The starting design was an 87-residue helical minibinder that laid its first and third helices against a bacterial carrier domain-containing protein.

Target sequence: MATELTPTEKIIRDFLLEEILYDKQLADLGPQDLLLENELMDSISIMQTVAFCEQIFEISIPEEELLPDHFENIRAISQLVERQLADKRASQ

Starting design: SREEIEATIRAIEADLVSLMGEYLRIDKVRIAVREASGIPEEEEEEVAEKAAGPAGGELRVLHRQLQALARQIDVLIKDYDAAKRLL

On the binder's first helix, M20, Y23 and L24 gathered around the target's M47. Binder E13 and L16 rested on the target's L67 and P68, V17 lay against its E63 and E64, and R25 formed a salt bridge with its E63. On the third helix, A70, I73, D74 and I77 surrounded the target's S43, while Y80 and K84 reached its D69.

All structures and binding effects described here were computed, and none were measured. Each round mutated the current lead, initially this starting design.

## Round 1

G21N and L24M together made predicted binding much weaker. The new asparagine hydrogen-bonded to the target's E63, but binder R25 lost its salt bridge to that residue and V17 left the target's E64. The methionine gave up leucine's packing on target M47 and only grazed L66. One added hydrogen bond apparently could not offset these losses.

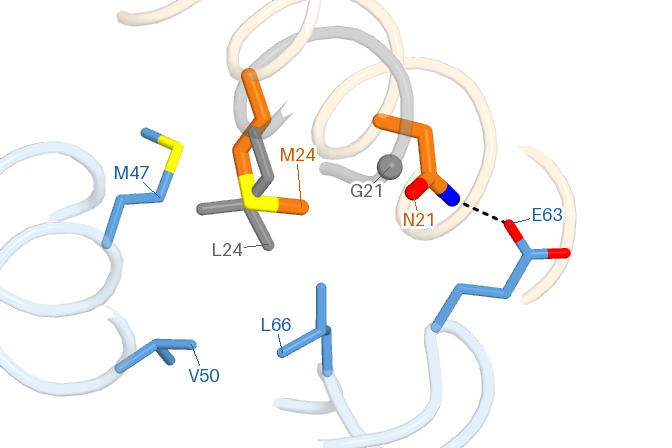
L24M and G21N near target M47, V50, E63 and L66, with old side chains in gray, new ones in orange and target residues in blue. The close-ups each come from a single predicted structure, whose polar contacts are dashed; the text goes by what most predictions agree on, which may be fewer bonds.

## Round 2

With E13Q, V17I and A70K, the modelled interaction got far weaker. Q13 still rested on the target's L67, which the larger I17 now reached too. K70 stayed on target I44 but lost the backbone hydrogen bond to S43, and binder R25's salt bridge disappeared. Lysine may have been too bulky for alanine's spot, though its effect was not isolated.

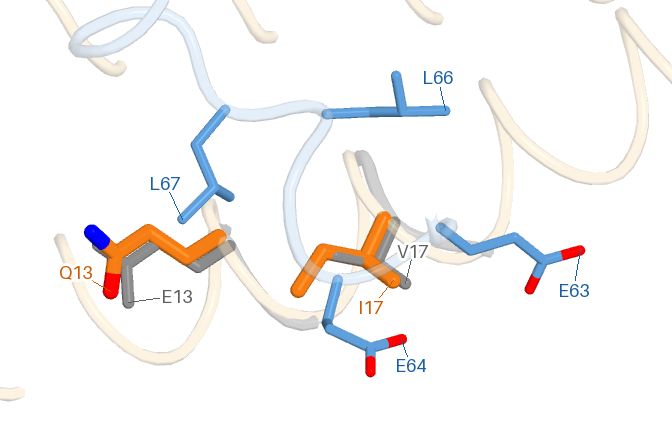
V17I and E13Q beside target E63, E64, L66 and L67.

## Round 3

E45A left predicted binding essentially unchanged. This position lay on the binder's second helix, where neither glutamate nor alanine made lasting contact with the target.

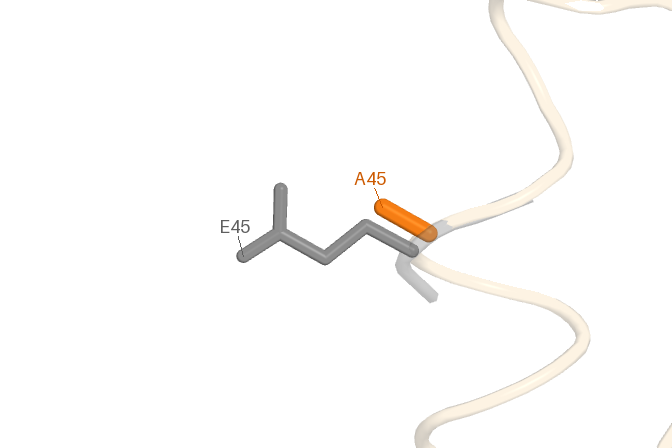
E45A, with no target residue close enough to be drawn.

## Round 4

Pairing V17R with D74Q made little difference to the modelled interaction. Arginine lay against the target's E63 and E64 as valine had, without forming a salt bridge. Glutamine removed a negative charge near target D42 and kept the hydrogen bond to the backbone of S43, though not the one to its side chain. Binder K28 also paired with target E54. Gains and losses may have cancelled, and the lead stayed.

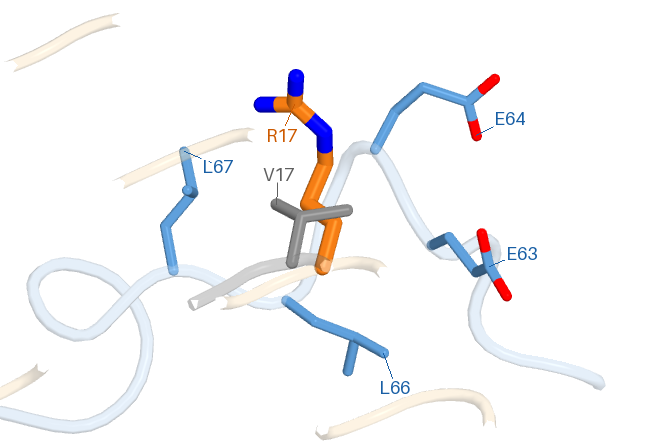
V17R beside target E63, E64, L66 and L67.

## Round 5

D74K alone made predicted binding far weaker, leaving no reliable bound arrangement. A positive charge might seem a natural partner for the target's D42. However, aspartate had accepted hydrogen bonds from the backbone and side chain of target S43, which lysine's amine cannot do. Those bonds probably mattered more than the charge repulsion.

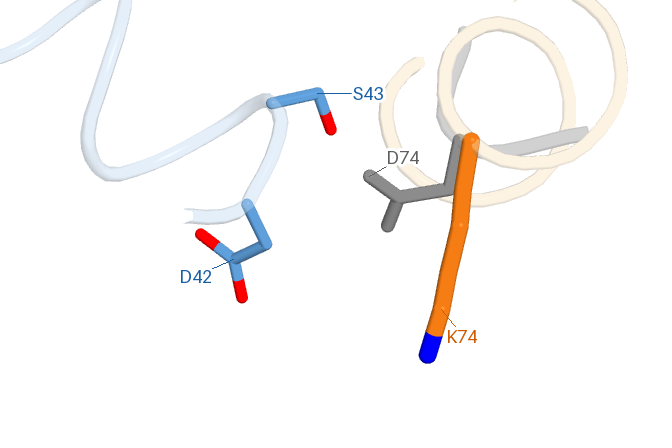
D74K next to target D42 and S43.

## Round 6

After L16V and L24D, the modelled interaction was much weaker and the binder's placement became uncertain. L16 had covered the target's P68, and L24 its M47. Valine shortened one greasy side chain, while aspartate put a charge beside a nonpolar patch, and either could have been costly.

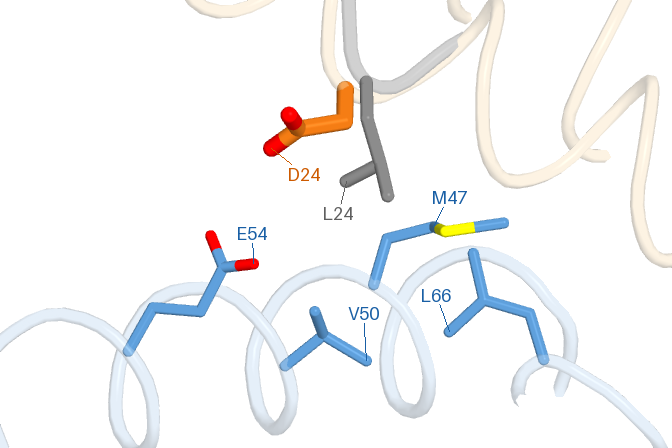
L24D, laid onto the earlier design's pose, near target M47, V50, E54 and L66.

## Round 7

The combination of E13L, Y23W and D74Y gave far weaker predicted binding, with no dependable docking. E13 had touched the target's L67, and Y23 its M47. Tyrosine at 74 replaced a compact hydrogen-bond acceptor with a large ring beside target S43, a plausible problem, although the other mutations may have contributed.

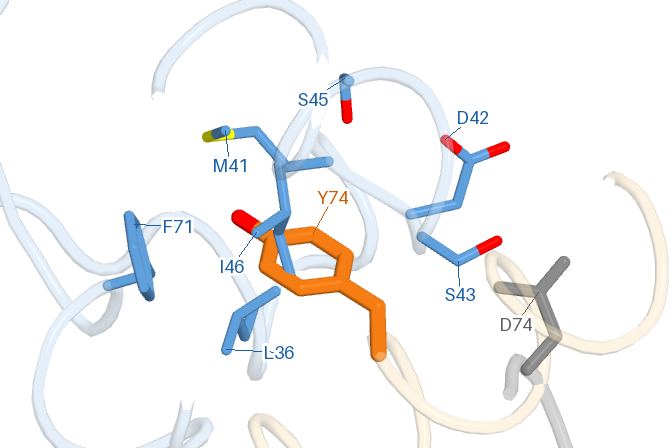
D74Y, laid onto the earlier design's pose, near target residues including D42, S43 and I46.

## Round 8

M20L, A70I and D74Y also made the modelled interaction much weaker, and the binder found no convincing position. Flexible M20 had lain against the target's M47 and L66, while A70 and D74 had held its S43. Enlarging both of those residues may have crowded the serine.

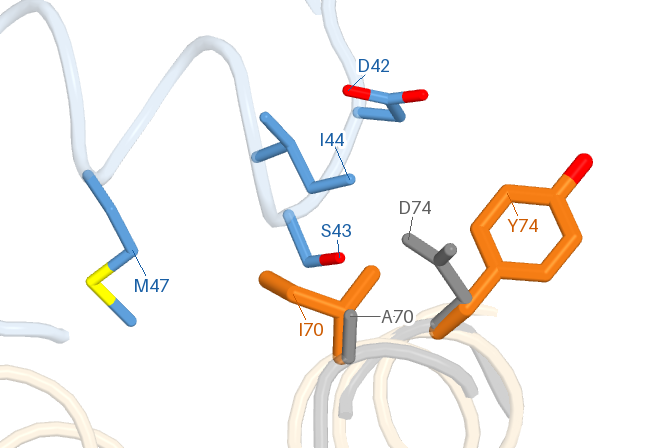
D74Y and A70I, laid onto the earlier design's pose, near target D42, S43, I44 and M47.

## Round 9

With V17D, predicted binding became far weaker. Valine had packed against the target's E63 and E64, whereas aspartate touched only E63. The binder shifted, and its R25 lost the salt bridge. Repulsion between the new carboxylate and the target's glutamates was the likely cause.

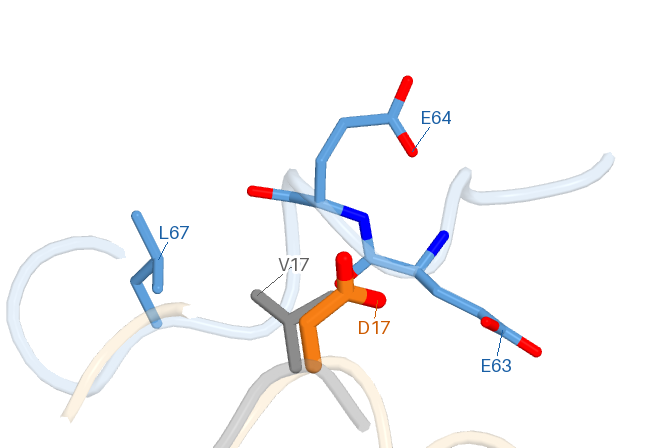
V17D beside target E63, E64 and L67.

## Round 10

R25N with D74H made the modelled interaction far weaker, and the complex could not be placed with confidence. Asparagine lacked the charge for arginine's salt bridge to target E63, and histidine probably could not reproduce aspartate's grip on target S43. Both contacting helices changed, so the loss could not be assigned to one.

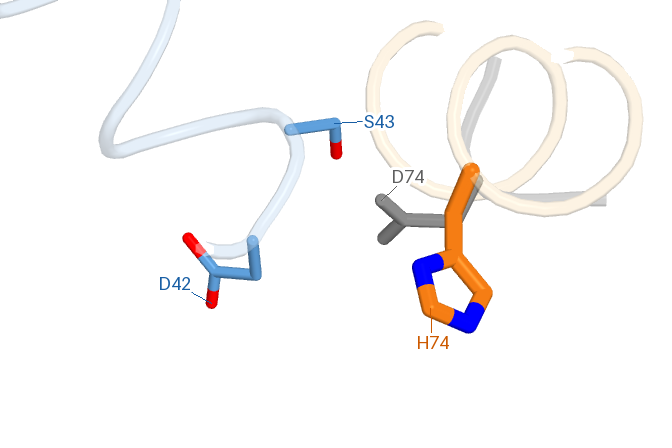
D74H next to target D42 and S43.

## Round 11

Y80T left predicted binding about the same. Tyrosine had packed on the target's P68 and D69 and hydrogen-bonded to the latter, while threonine made no consistent contact. Elsewhere, binder V17 reached target L67, and binder E13 drew near the like-charged D69. The tyrosine's contacts seemed dispensable.

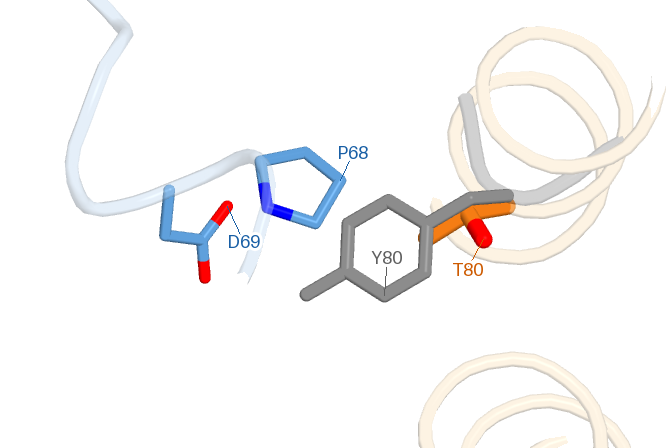
Y80T near target P68 and D69.

## Round 12

When Y23A, A70I and K84D were combined, the modelled interaction got much weaker and no trustworthy binding mode emerged. The mutations removed a ring from the target's M47, added bulk beside its S43 and I44, and made the salt-bridge partner of its D69 negative. Any of these might have hurt.

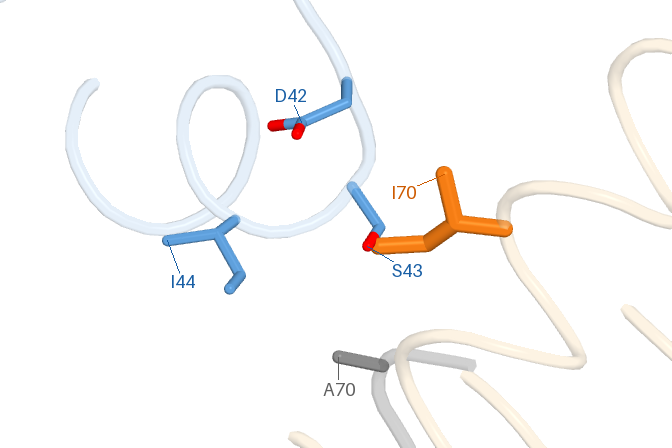
A70I, laid onto the earlier design's pose, near target D42, S43 and I44.

## Round 13

K28D and D74N produced weaker predicted binding. Asparagine preserved the hydrogen bonds to target S43, and position 28 had no persistent contact before or after, so the contacts did not explain the result. A neutral amide may accept hydrogen bonds less strongly, or D28 may have been repelled by the target's E54.

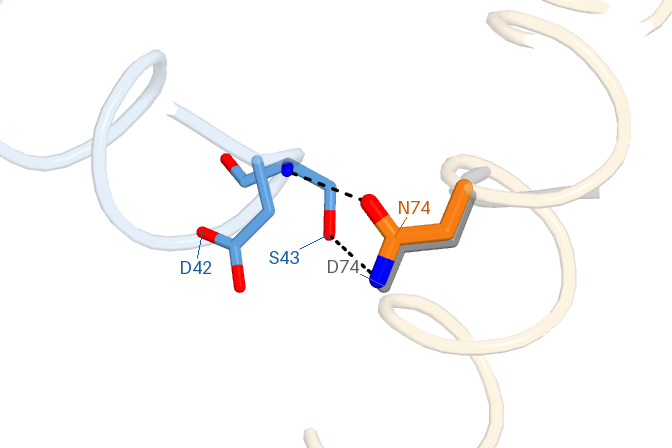
D74N next to target D42 and S43.

## Round 14

E13R made the modelled interaction weaker. Arginine rested on the target's L67 just as glutamate had and gained no salt bridge, leaving no clear explanation in the contacts. Simply adding positive charge against this acidic target did not help.

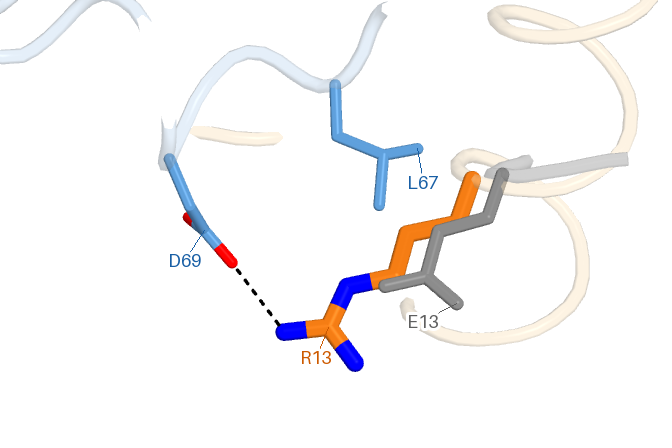
E13R near target L67 and D69.

## Round 15

Predicted binding held roughly steady with L24F. The ring kept leucine's contact with target M47 and extended to V50 and L66, but binder R25 lost its salt bridge with target E63. The patch accommodated a larger hydrophobic residue without rewarding it, and the mutation was not kept.

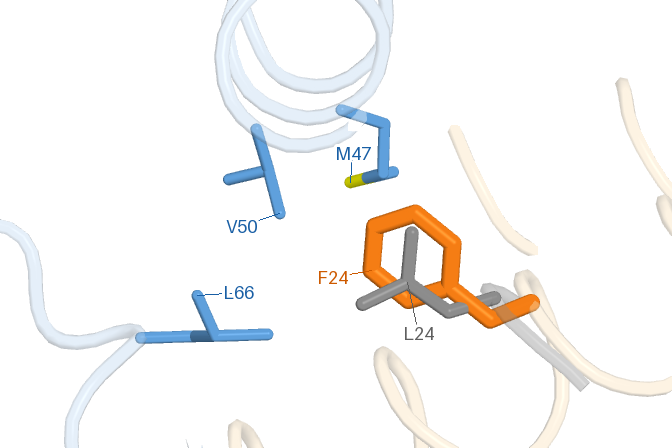
L24F against target M47, V50 and L66.

## Round 16

G21K and D74Q made the modelled interaction weaker. Lysine formed a salt bridge with target E63, but binder R25 lost its own, and V17 left target E64. Q74 retained the hydrogen bonds to target S43. The losses echoed round 1, suggesting that a side chain at 21 competed with R25 for the same glutamate.

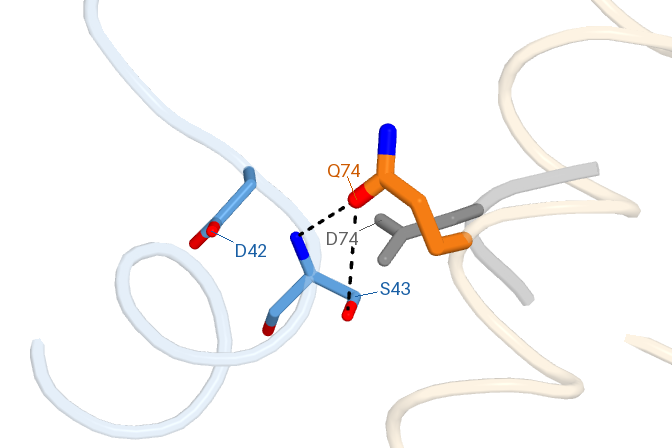
D74Q next to target D42 and S43.

## Round 17

Y80H made predicted binding stronger and became the current lead. Histidine kept the packing on target P68 while giving up tyrosine's contacts with D69. Since threonine had lost touch with both and brought no gain, a compact ring on the proline may have been the better fit.

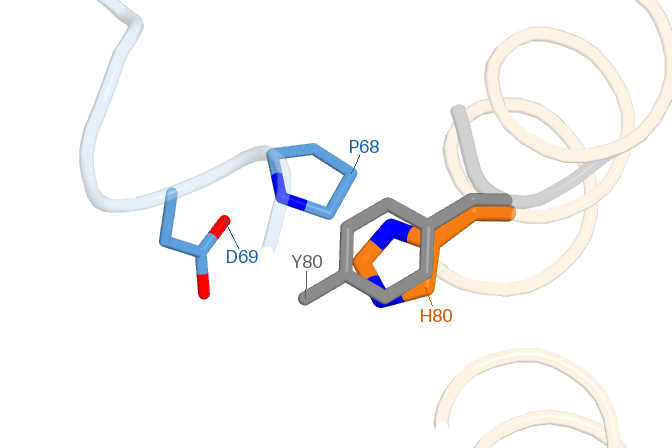
Y80H near target P68 and D69.

## Round 18

Adding I77L and D81R to that lead made the modelled interaction stronger, and both were carried forward. Isoleucine had touched only the target's S43, whereas leucine also reached I46 and P68. D81 had made no lasting contact, but arginine lay against target E37 and formed a salt bridge with E39. Better packing and complementary charge were both plausible contributors.

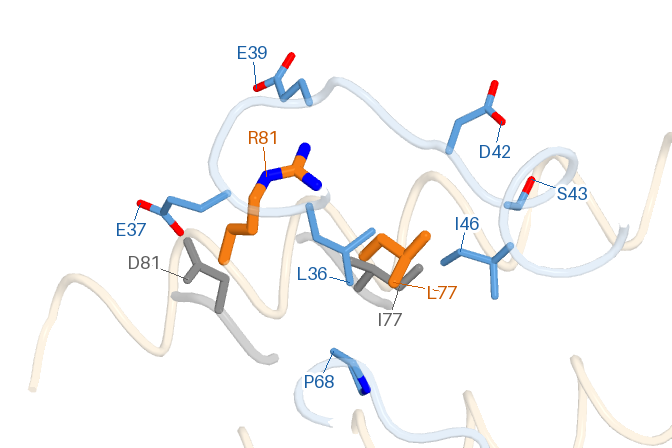
I77L and D81R near target residues including E37, E39, S43, I46 and P68.

## Round 19

V17Q, L24A and R60H gave stronger predicted binding again, and all three were kept. In the lead, V17 had packed on the target's E63, E64 and L67. Glutamine left E63, stayed on the others and added a hydrogen bond to the backbone of E64. Alanine gave up leucine's packing on target M47 and V50, only brushing M47, while position 60 had no stable contact either way. The new hydrogen bond was an appealing explanation, but no variant tested it alone.

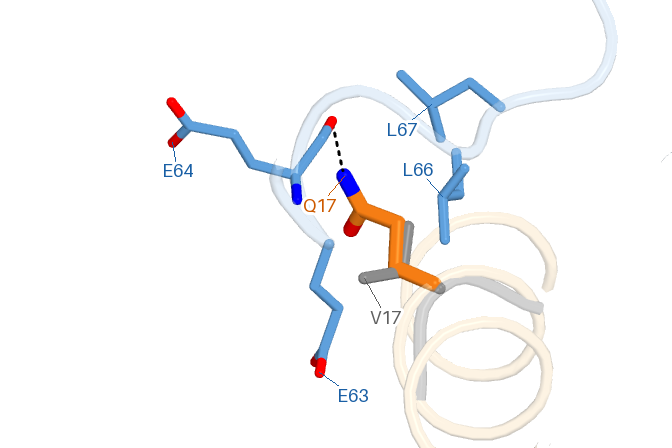
V17Q beside target E63, E64, L66 and L67.

## What the predictions favored

The best design carried V17Q, L24A, R60H, I77L, Y80H and D81R. Its predicted binding was far stronger than the starting design's, and its interface was modelled with confidence.

Final design: SREEIEATIRAIEADLQSLMGEYARIDKVRIAVREASGIPEEEEEEVAEKAAGPAGGELHVLHRQLQALARQIDVLLKDHRAAKRLL

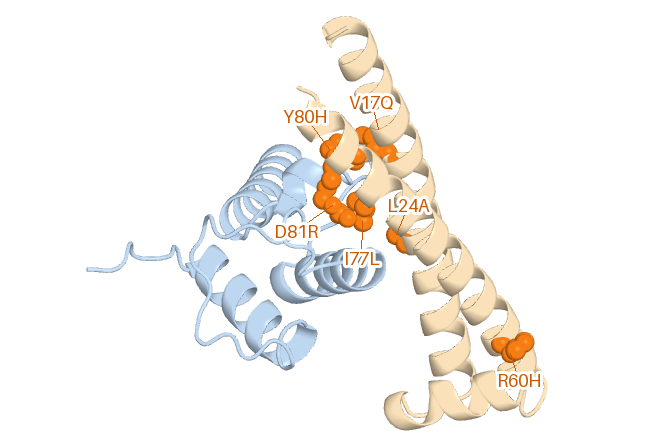
The final complex, with the target in pale blue, the binder in pale orange and side chains that differ from the start as orange spheres.

The predictions favored a close fit around the target's S43. That meant a compact hydrogen-bond acceptor at binder position 74, with aspartate preferred despite the nearby target D42, alongside small A70 and hydrophobic I73 and L77.

The target's nonpolar surface was covered by binder M20 and Y23 on M47, and by L16, L77 and the small ring of H80 on P68. Position 24 tolerated phenylalanine and, in combination, alanine. At 17, the best design used a neutral hydrogen-bond donor that reached the target's backbone.

Around the rim, positive side chains met specific acids: binder R25, K28, R81, K84 and R85 paired with target E63, E54, E39, D69 and E37, respectively.

The predictions argued against aspartate at 17, lysine at 74 and arginine at 13. Less certainly, because these came only in combinations, they also disfavored rings at 74, bulk at 70, a side chain at 21 and acids at 24, 28 or 84.